Fitting an antibody to a mixed acidic and greasy face of a Bet v I-like protein

The chemical problem here was a surface of mixed character. Carboxylates sat beside nonpolar side chains on neighboring strands, and glycine- and proline-containing loops flanked them. A binder had to answer the charges, cover the greasy patches and still fit closely against the backbone. The target was a Bet v I/Major latex protein domain-containing protein from Flavobacterium, and the binder was an antibody Fv. All structures and binding outcomes described here were computed; none was measured.

Target sequence: MGTEKQSVASQGIVNCNSSIIWQKLIEFGGTEKFVPELIERVVVEGTGIGSIRTIHIKGGGEIIEKLTSVNADKMEMKFIIISTPMPIQNYEGIFTVTHIDDTTCSVLFESIYNVLPEQKAEIYNVIKDFQTVFISNLDK
Starting antibody, heavy and light chains: VH: QVKLQQSGAEFVKAGASVKLSCKTSGYTLAIGAMHWVKQSPGQGLEWIGEISMRTGIINYNQKFKGKATLTVDKSSSTAYMHLNSLTSEDSAVYYCTSKGNMGASWGQGTTVTVSS VL: DIELTQSPLSLPVSLGDQASISCTSSQSVKNPFGLQMLHWYLQKPGQSPKLLIYTYNIRVSGVPDRFSGSGSGTDFTLKISRVEAADLGIYFCSQSVKKTVTFGGGTKLEIK

Modelled complex:
Amino acid sequence: MGTEKQSVASQGIVNCNSSIIWQKLIEFGGTEKFVPELIERVVVEGTGIGSIRTIHIKGGGEIIEKLTSVNADKMEMKFIIISTPMPIQNYEGIFTVTHIDDTTCSVLFESIYNVLPEQKAEIYNVIKDFQTVFISNLDK
Amino acid sequence: QVKLQQSGAEFVKAGASVKLSCKTSGYTLAIGAMHWVKQSPGQGLEWIGEISMRTGIINYNQKFKGKATLTVDKSSSTAYMHLNSLTSEDSAVYYCTSKGNMGASWGQGTTVTVSS
Amino acid sequence: DIELTQSPLSLPVSLGDQASISCTSSQSVKNPFGLQMLHWYLQKPGQSPKLLIYTYNIRVSGVPDRFSGSGSGTDFTLKISRVEAADLGIYFCSQSVKKTVTFGGGTKLEIK
Repeated sequence: MGTEKQSVASQGIVNCNSSIIWQKLIEFGGTEKFVPELIERVVVEGTGIGSIRTIHIKGGGEIIEKLTSVNADKMEMKFIIISTPMPIQNYEGIFTVTHIDDTTCSVLFESIYNVLPEQKAEIYNVIKDFQTVFISNLDK
Repeated sequence: QVKLQQSGAEFVKAGASVKLSCKTSGYTLAIGAMHWVKQSPGQGLEWIGEISMRTGIINYNQKFKGKATLTVDKSSSTAYMHLNSLTSEDSAVYYCTSKGNMGASWGQGTTVTVSS
Repeated sequence: DIELTQSPLSLPVSLGDQASISCTSSQSVKNPFGLQMLHWYLQKPGQSPKLLIYTYNIRVSGVPDRFSGSGSGTDFTLKISRVEAADLGIYFCSQSVKKTVTFGGGTKLEIK
């Protein structure tokens, strides 16, 4: 049974200075504020590239992620999922922050992963909804 | 693939305590939470609780609060379950199990026999 | 806690028969991601349980395609299209949508 590669992207305007949003993303924490309906708590181990976040899900279970790339000039960071209850493999997440003005920035959240063909549509919607909520709460 | 190796059988007197272990090997970074499950003779499966192998955060089945204590030694990738104040009702096979990426690993089980 | 009720408790079959096992939950097993966290295990005599189907309809790698899971809401079914001797044992459903994981009472698949 073979998995297929799927890509999902969401973009949004955030009413906050790009430097502040960028710092939140590379600190790798605070996710319970960004997706409060799903995430109970996040625990971050380490700082910078190689840091691990353990995201405790409301209702039980956890997602473990590793920060793999930080490009401050582009305000682009990448992370991978090490462990997840979702039926996906080889997940990479990519955030790109783009300056607009002193109080506003744009955030692009891209997800690339492998999924079984019969699960593609359902997982697409799950990932898309997560990305949208995450971006909408980044200024919180 | 994660492999789970449990400690050997325990024969103990009522009122005593026992500490069971579950050692992980293989792709341990992806192991996530470790779950413990009780199977009494001729009975179904009961979930005791889970412990995050990375953070140590625990969720217990309310029925087993006070009976079971879950711990983890992250450096040796070993989870432990301490059962206190044993009675004959605690005689069972105890499993550890982990849900990694899209699969599950189960330990071989540890039989605990409690004598009066 | 979410209760899982399995039926039948015992399912005698002849080899080659189709088998169908039901699991009904007392409430929804959808997690916050919208995934139905209902799983199926087989425990053969003297062995640990082994996961067959997770997230209600996804076969674990290596599980034959004669096993299929289906269902929605609170009603879930495991089907075996042609029972083989290796399929005999006790089947459990399980849910992991809440902090407390629960199991069904089991269905023994055995020879008539």

Residues are numbered sequentially along each chain, not by an antibody scheme. In the starting model, heavy-chain Arg54 and Lys74 formed salt bridges with target Glu45, and light-chain Lys99 paired with target Glu40. Heavy-chain Ser52 hydrogen-bonded to target Glu62. Light-chain Phe33 covered a nonpolar patch that included target Leu38, Met86 and Val126. This antibody was the first template, and each mutant below was compared with the template of its moment.

1. The change was heavy-chain Asn101 to Ser, in CDR-H3. Predicted affinity was essentially unchanged, and the template stayed. Asn101 had only grazed target Ile82, Ser83 and Thr84, and Ser101 did the same. Swapping one small polar side chain for another probably mattered little at so light a contact.

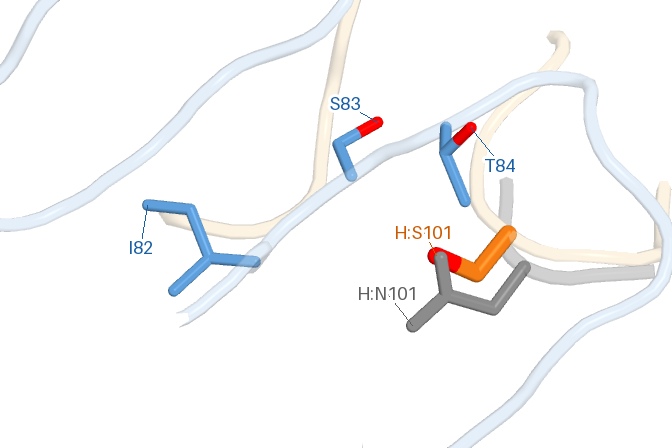
Heavy-chain Asn101 to Ser near target Ile82, Ser83 and Thr84, with the old side chain gray, the new one orange and the target residues blue. In every panel, a dashed line is a polar contact in that particular model; the discussion ignores those that don't recur across predictions.

2. Three heavy-chain changes were made together: Ala30 to Ser and Gly32 to Trp in CDR-H1, and Glu50 to Asp in CDR-H2. The mutant ranked far worse than the template in the predictions, and was set aside. Before, the Ala30 backbone hydrogen-bonded to target Ser83, while Gly32 and Glu50 made only slight contacts. Afterward the model gave no trustworthy placement for any of the three. Trp is much larger than Gly and may not have fitted, but the trio cannot be separated.

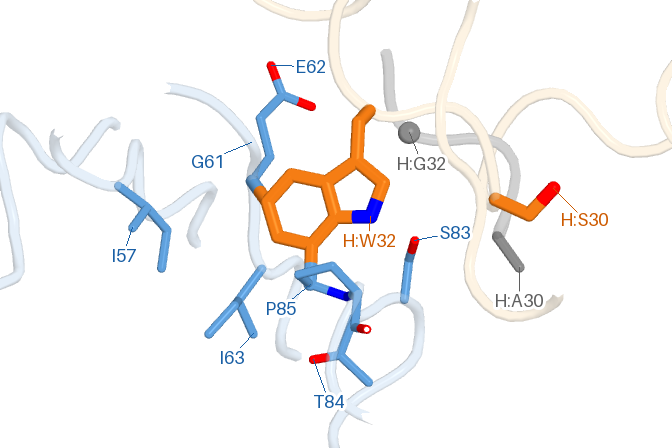
Heavy-chain Gly32 to Trp and Ala30 to Ser, shown with target residues including Glu62, Ser83 and Thr84.

3. The change was light-chain Ser96 to Leu, in CDR-L3. This mutant was expected to be a stronger binder than the template, and it became the new template. Neither Ser96 nor Leu96 held a lasting contact with the target. Elsewhere, heavy-chain Leu29 now packed on target Ile82, and light-chain Lys98 formed a backbone-to-backbone hydrogen bond with target Gly59. Any benefit was therefore probably indirect, and the contacts do not show how it arose.

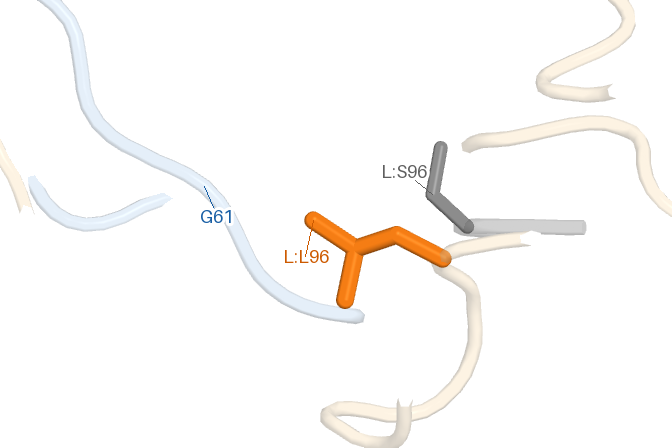
Light-chain Ser96 to Leu, with target Gly61 drawn.

4. The change was heavy-chain Ala30 to Leu, in CDR-H1. Predicted affinity decreased, and the template was kept. Leu30 held the backbone hydrogen bond to target Ser83 and added packing against target Ile82. Light-chain Asn57 also gained a hydrogen bond to target Gln119. These contacts do not explain the loss; they show only that extra nonpolar contact was not enough.

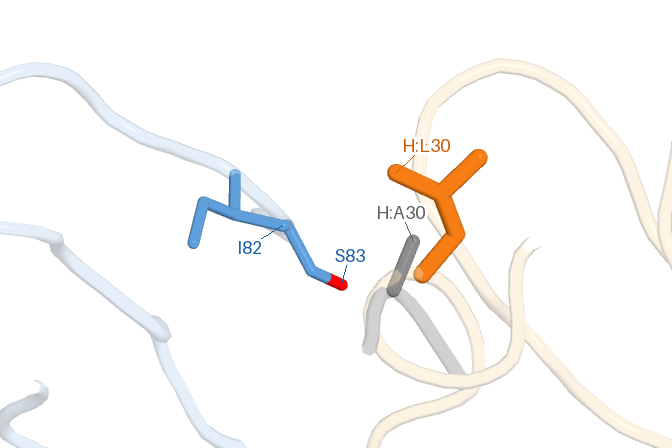
Heavy-chain Ala30 to Leu beside target Ile82 and Ser83.

5. The change was heavy-chain Met102 to Phe, in CDR-H3. The mutant ranked about level with the template in the predictions, so the template did not move. Met102 had made no lasting contact, whereas Phe102 packed on target Pro87. An aromatic ring can sit well against proline, but here the added contact apparently brought no net gain.

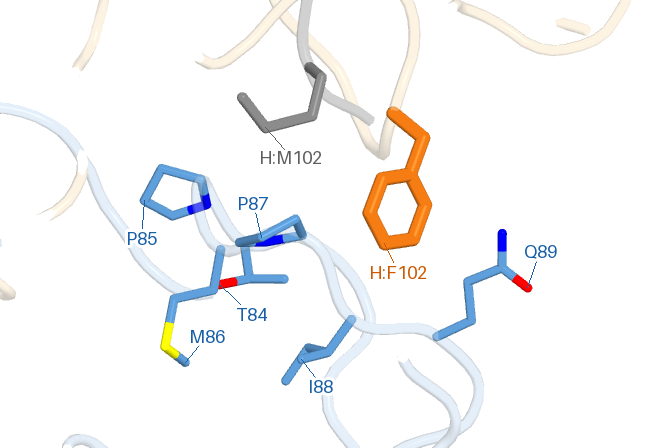
Heavy-chain Met102 to Phe, with target residues including Pro85, Met86 and Pro87.

6. The change was heavy-chain Thr55 to Ser, in CDR-H2. It was expected to be a weaker binder than the template, which was retained. Thr55 had packed on target Val43, Thr54 and His56 and hydrogen-bonded to His56. Ser55 kept the hydrogen bond and the Val43 contact but lost its packing on Thr54 and His56. The likely reason is the missing methyl group, since the hydroxyl was still there.

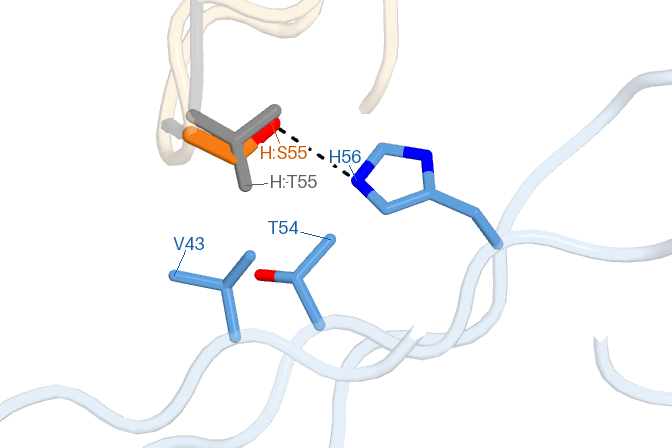
Heavy-chain Thr55 to Ser against target Val43, Thr54 and His56.

7. The change was heavy-chain Tyr27 to Trp, in CDR-H1. Predicted affinity was lower than the template's, and the change was not carried forward. Neither aromatic residue made a lasting contact with the target in these models, so the contacts offer no explanation.

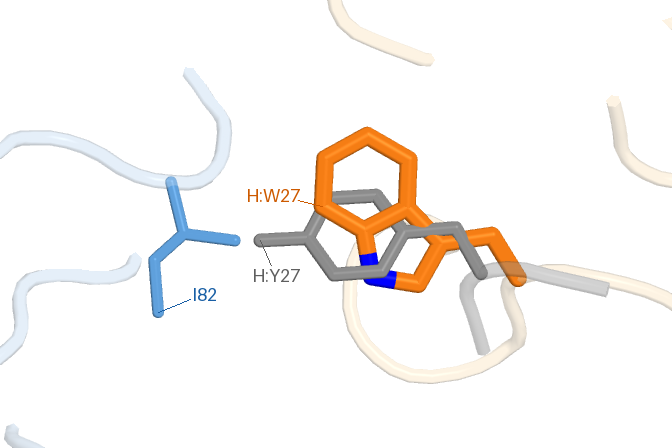
Heavy-chain Tyr27 to Trp, with target Ile82 drawn.

8. The change was light-chain Pro32 to Leu, in CDR-L1. Predicted affinity held steady, and the template remained as it was. Pro32 had packed on target Leu38 and Ile57; Leu32 kept Leu38 and exchanged Ile57 for target Lys58. Both side chains are nonpolar, which may be why one could stand in for the other.

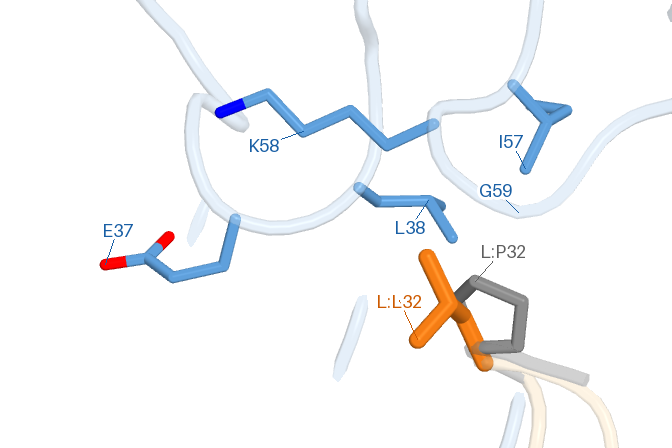
Light-chain Pro32 to Leu near target Leu38, Ile57 and Lys58.

9. The change was heavy-chain Arg54 to Met, in CDR-H2. Model ranking put the mutant on a par with the template, which stayed in place. Arg54 had paired with target Glu45 and packed on target Ile64. Met54 gave up the salt bridge, kept Ile64 and added target Ile52, while light-chain Asn57 gained a hydrogen bond to target Gln119. Greater nonpolar contact may have offset the lost charge pairing.

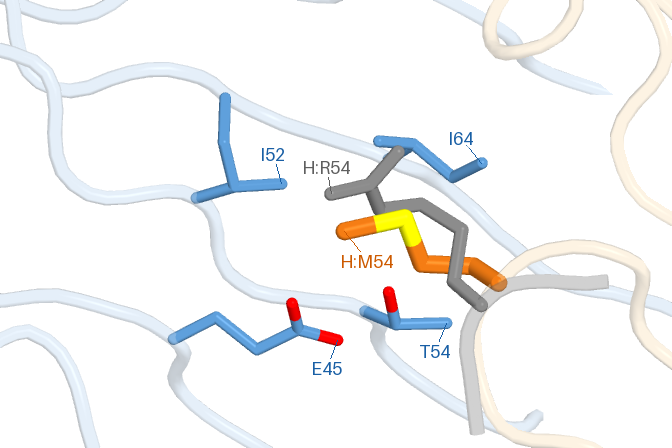
Heavy-chain Arg54 to Met, with target Glu45, Ile52 and Ile64.

10. The change was heavy-chain Ser52 to Lys, in CDR-H2. Predicted affinity was far lower than the template's, and the change was dropped. Ser52 had hydrogen-bonded to target Glu62, but Lys52 could not be placed with any confidence. Lysine's positive charge might seem suited to a glutamate; its much greater length was perhaps too much for this position.

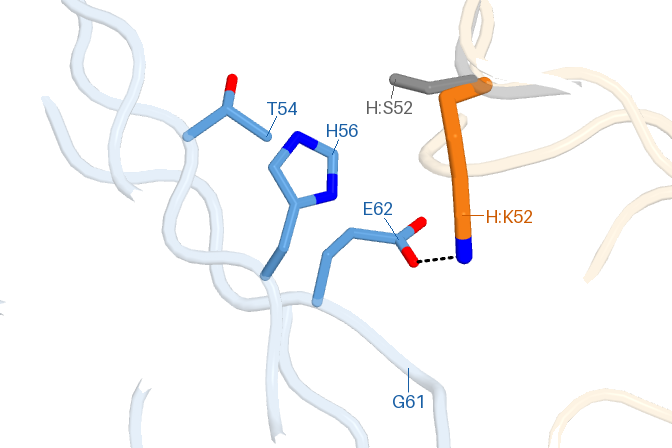
Heavy-chain Ser52 to Lys, with target residues including His56 and Glu62.

11. The change was heavy-chain Gly32 to His, in CDR-H1. The mutant was expected to be a much weaker binder than the template, which went forward unaltered. Gly32 had only brushed target Glu62 and Ile64. His32 packed on and hydrogen-bonded to target Ser83, but the Ala30 backbone lost its own hydrogen bond to that residue. A larger side chain may have disturbed the close fit of this loop.

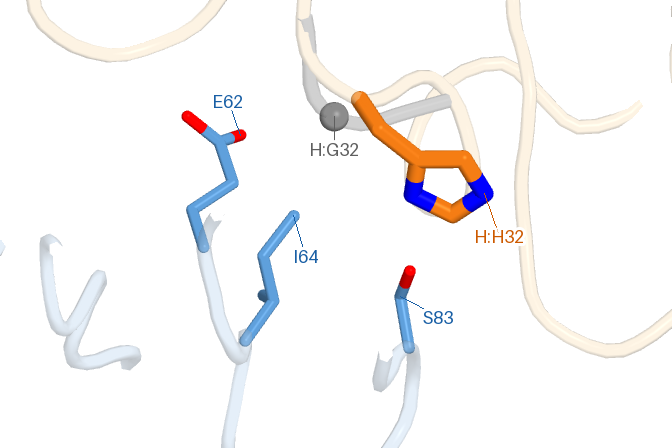
Heavy-chain Gly32 to His near target Glu62, Ile64 and Ser83.

12. The change was light-chain Lys99 to Pro, in CDR-L3. Predicted affinity dropped sharply, and the template was kept. Lys99 had formed a salt bridge with target Glu40, and a backbone-to-backbone hydrogen bond and packing with target Gly59. Pro99 kept none of these. Light-chain Lys98 picked up packing on Gly59, but heavy-chain Leu29 lost its contact with target Ile82. Proline has no charge to pair with Glu40, which probably accounts for part of the fall.

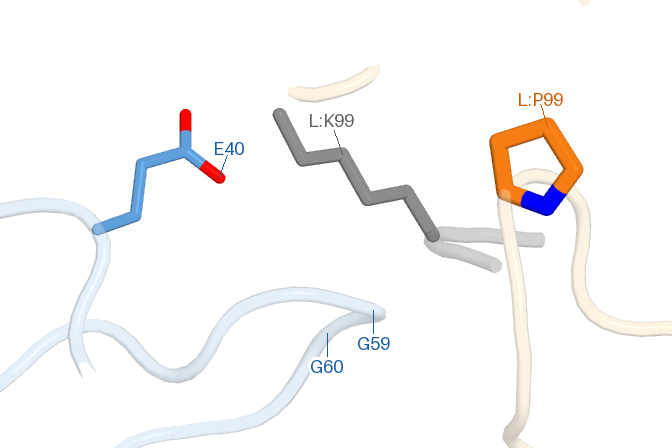
Light-chain Lys99 to Pro, with target Glu40, Gly59 and Gly60.

13. The change was light-chain Phe33 to Met, in CDR-L1. The mutant ranked better than the template in the predictions and replaced it. Phe33 had packed on target Leu38, Ile57, Ile63, Met86 and Val126. Met33 kept Leu38, Met86 and Val126 but let go of the two isoleucines, while light-chain Asn57 gained a hydrogen bond to target Gln119. Methionine is nonpolar yet slimmer than phenylalanine, which may have eased the fit.

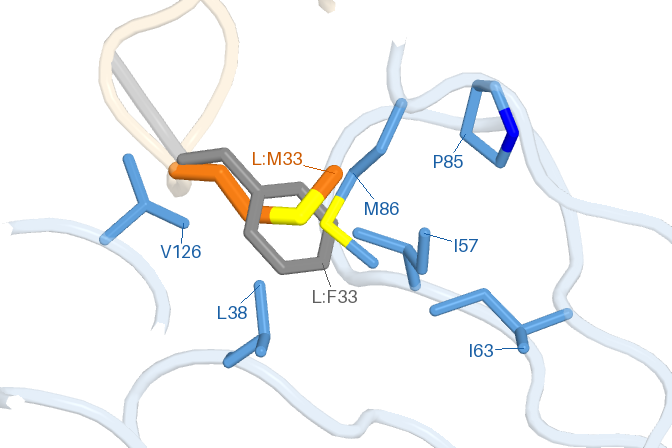
Light-chain Phe33 to Met, with target residues including Leu38, Met86 and Val126.

14. Three changes were combined: heavy-chain Leu29 to Phe and Ala33 to Leu, both in CDR-H1, and light-chain Pro32 to Gly, in CDR-L1. This mutant was expected to be a weaker binder than the template, so the template stood. Phe29 still packed on target Ile82, and Leu33 gained packing on target Gly61 and Glu62 plus a backbone hydrogen bond to Glu62. Gly32 gave up Pro32's packing on target Ile57 and Lys58 for a slight touch on Leu38. Losing that side chain may have contributed, but no single change can be blamed.

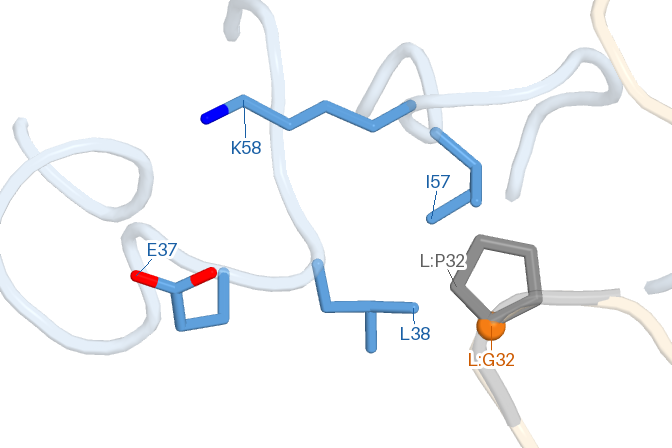
Light-chain Pro32 to Gly near target Leu38, Ile57 and Lys58.

15. Three changes came together: heavy-chain Ile57 to Tyr in CDR-H2, heavy-chain Lys99 to Ile in CDR-H3, and light-chain Pro32 to Leu in CDR-L1. Predicted affinity increased, and this mutant became the template. Tyr57 packed on target Arg41 and His56, as Ile57 had. Heavy-chain residue 99 made no lasting contact in either form. Leu32 kept target Lys58 but not Ile57. Nearby, light-chain Tyr54 gained packing on target Pro85 and a hydrogen bond to its backbone, and light-chain Leu35 reached Pro87, a residue that light-chain Ile58 released. The gain belongs to the group, although Pro32 to Leu alone had been neutral on an earlier template.

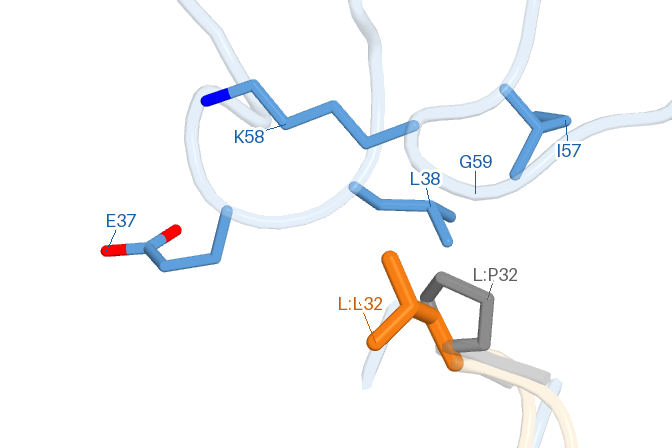
Light-chain Pro32 to Leu, with target residues including Leu38, Ile57 and Lys58.

16. The change was heavy-chain Met102 to Ser, in CDR-H3. Predicted affinity barely differed from the template's, and the template was unchanged. Met102 had packed on target Pro87, while Ser102 only skimmed Thr84. Heavy-chain Asn101 now packed on target Thr84 and Pro85, and light-chain Ile58 regained Pro87. Against that, light-chain Tyr54 lost its contacts with Pro85, and the light-chain Thr55 backbone lost a hydrogen bond to target Gln119. These gains and losses may roughly have canceled.

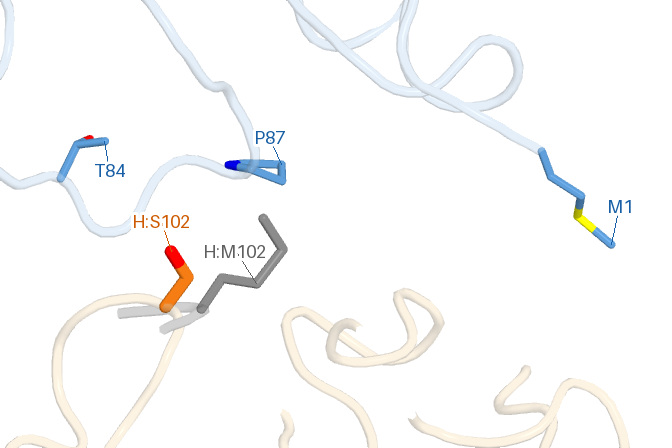
Heavy-chain Met102 to Ser, with target Met1, Thr84 and Pro87.

17. Three heavy-chain changes were joined: Tyr27 to Phe and Ala33 to Lys in CDR-H1, and Thr55 to His in CDR-H2. The mutant ranked far worse than the template in the predictions and was not adopted. Phe27 still packed on target Ile82, and Lys33 packed on target Gly61 and Glu62. His55 hydrogen-bonded to target Glu45 and Thr54 but lost both its packing on and its hydrogen bond to target His56. That bulkier residue may have upset a close fit, though the three effects cannot be untangled.

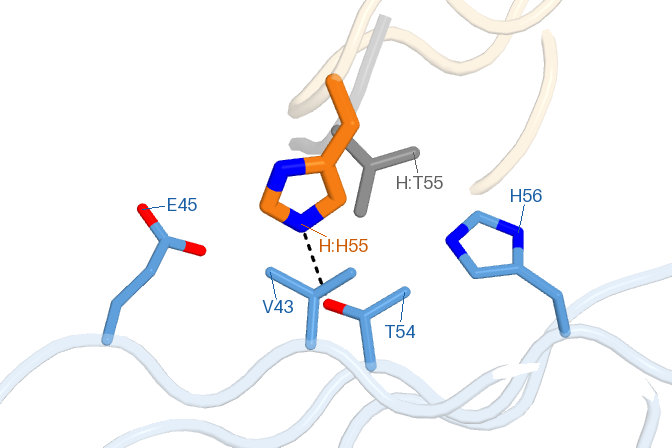
Heavy-chain Thr55 to His, with target Val43, Glu45, Thr54 and His56.

The best design overall was the mutant of paragraph 15, expected to bind far more strongly than the starting antibody. It carried light-chain Pro32 to Leu, Phe33 to Met and Ser96 to Leu, with heavy-chain Ile57 to Tyr and Lys99 to Ile.

Final antibody, heavy and light chains: VH: QVKLQQSGAEFVKAGASVKLSCKTSGYTLAIGAMHWVKQSPGQGLEWIGEISMRTGYINYNQKFKGKATLTVDKSSSTAYMHLNSLTSEDSAVYYCTSIGNMGASWGQGTTVTVSS VL: DIELTQSPLSLPVSLGDQASISCTSSQSVKNLMGLQMLHWYLQKPGQSPKLLIYTYNIRVSGVPDRFSGSGSGTDFTLKISRVEAADLGIYFCSQLVKKTVTFGGGTKLEIK

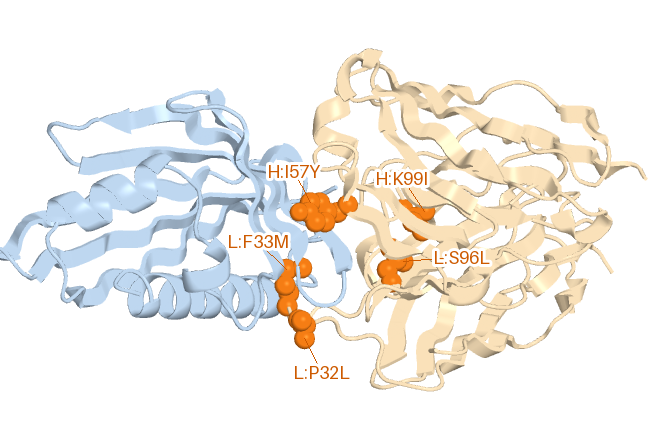
The whole final complex, target pale blue and binder pale orange, with the side chains that differ from the start as orange spheres.

What this target wants from a binder, as far as the predictions go, is a few well-kept polar contacts around a modest nonpolar core. They favor lysine at light-chain 99, facing target Glu40 and Gly59; proline there was costly. At heavy-chain 52 they favor a small hydroxyl side chain near target Glu62, and lysine was strongly disfavored. Threonine suits heavy-chain 55, where serine was poorer and histidine appeared only in a losing group.

The predictions also favor keeping the first heavy-chain loop slim. Histidine at position 32 was very costly, and tryptophan there belonged to a failed trio. Alanine was preferred to leucine at position 30, and tyrosine to tryptophan at position 27. Larger residues at position 33 were tried only in losing groups, so its own needs remain unclear.

For the nonpolar core, methionine was favored over phenylalanine at light-chain 33, against target Leu38 and Met86. Leucine was favored at light-chain 96 despite touching nothing directly, and it was acceptable at light-chain 32. Tyrosine at heavy-chain 57 and isoleucine at heavy-chain 99 look compatible with a good interface, but their separate worth is untested. Heavy-chain 54 tolerated arginine or methionine, and heavy-chain 101 and 102 were forgiving too. The main things to avoid are bulk where the loops sit close and the loss of the lysine facing Glu40; an added contact alone did not reliably bring a better prediction.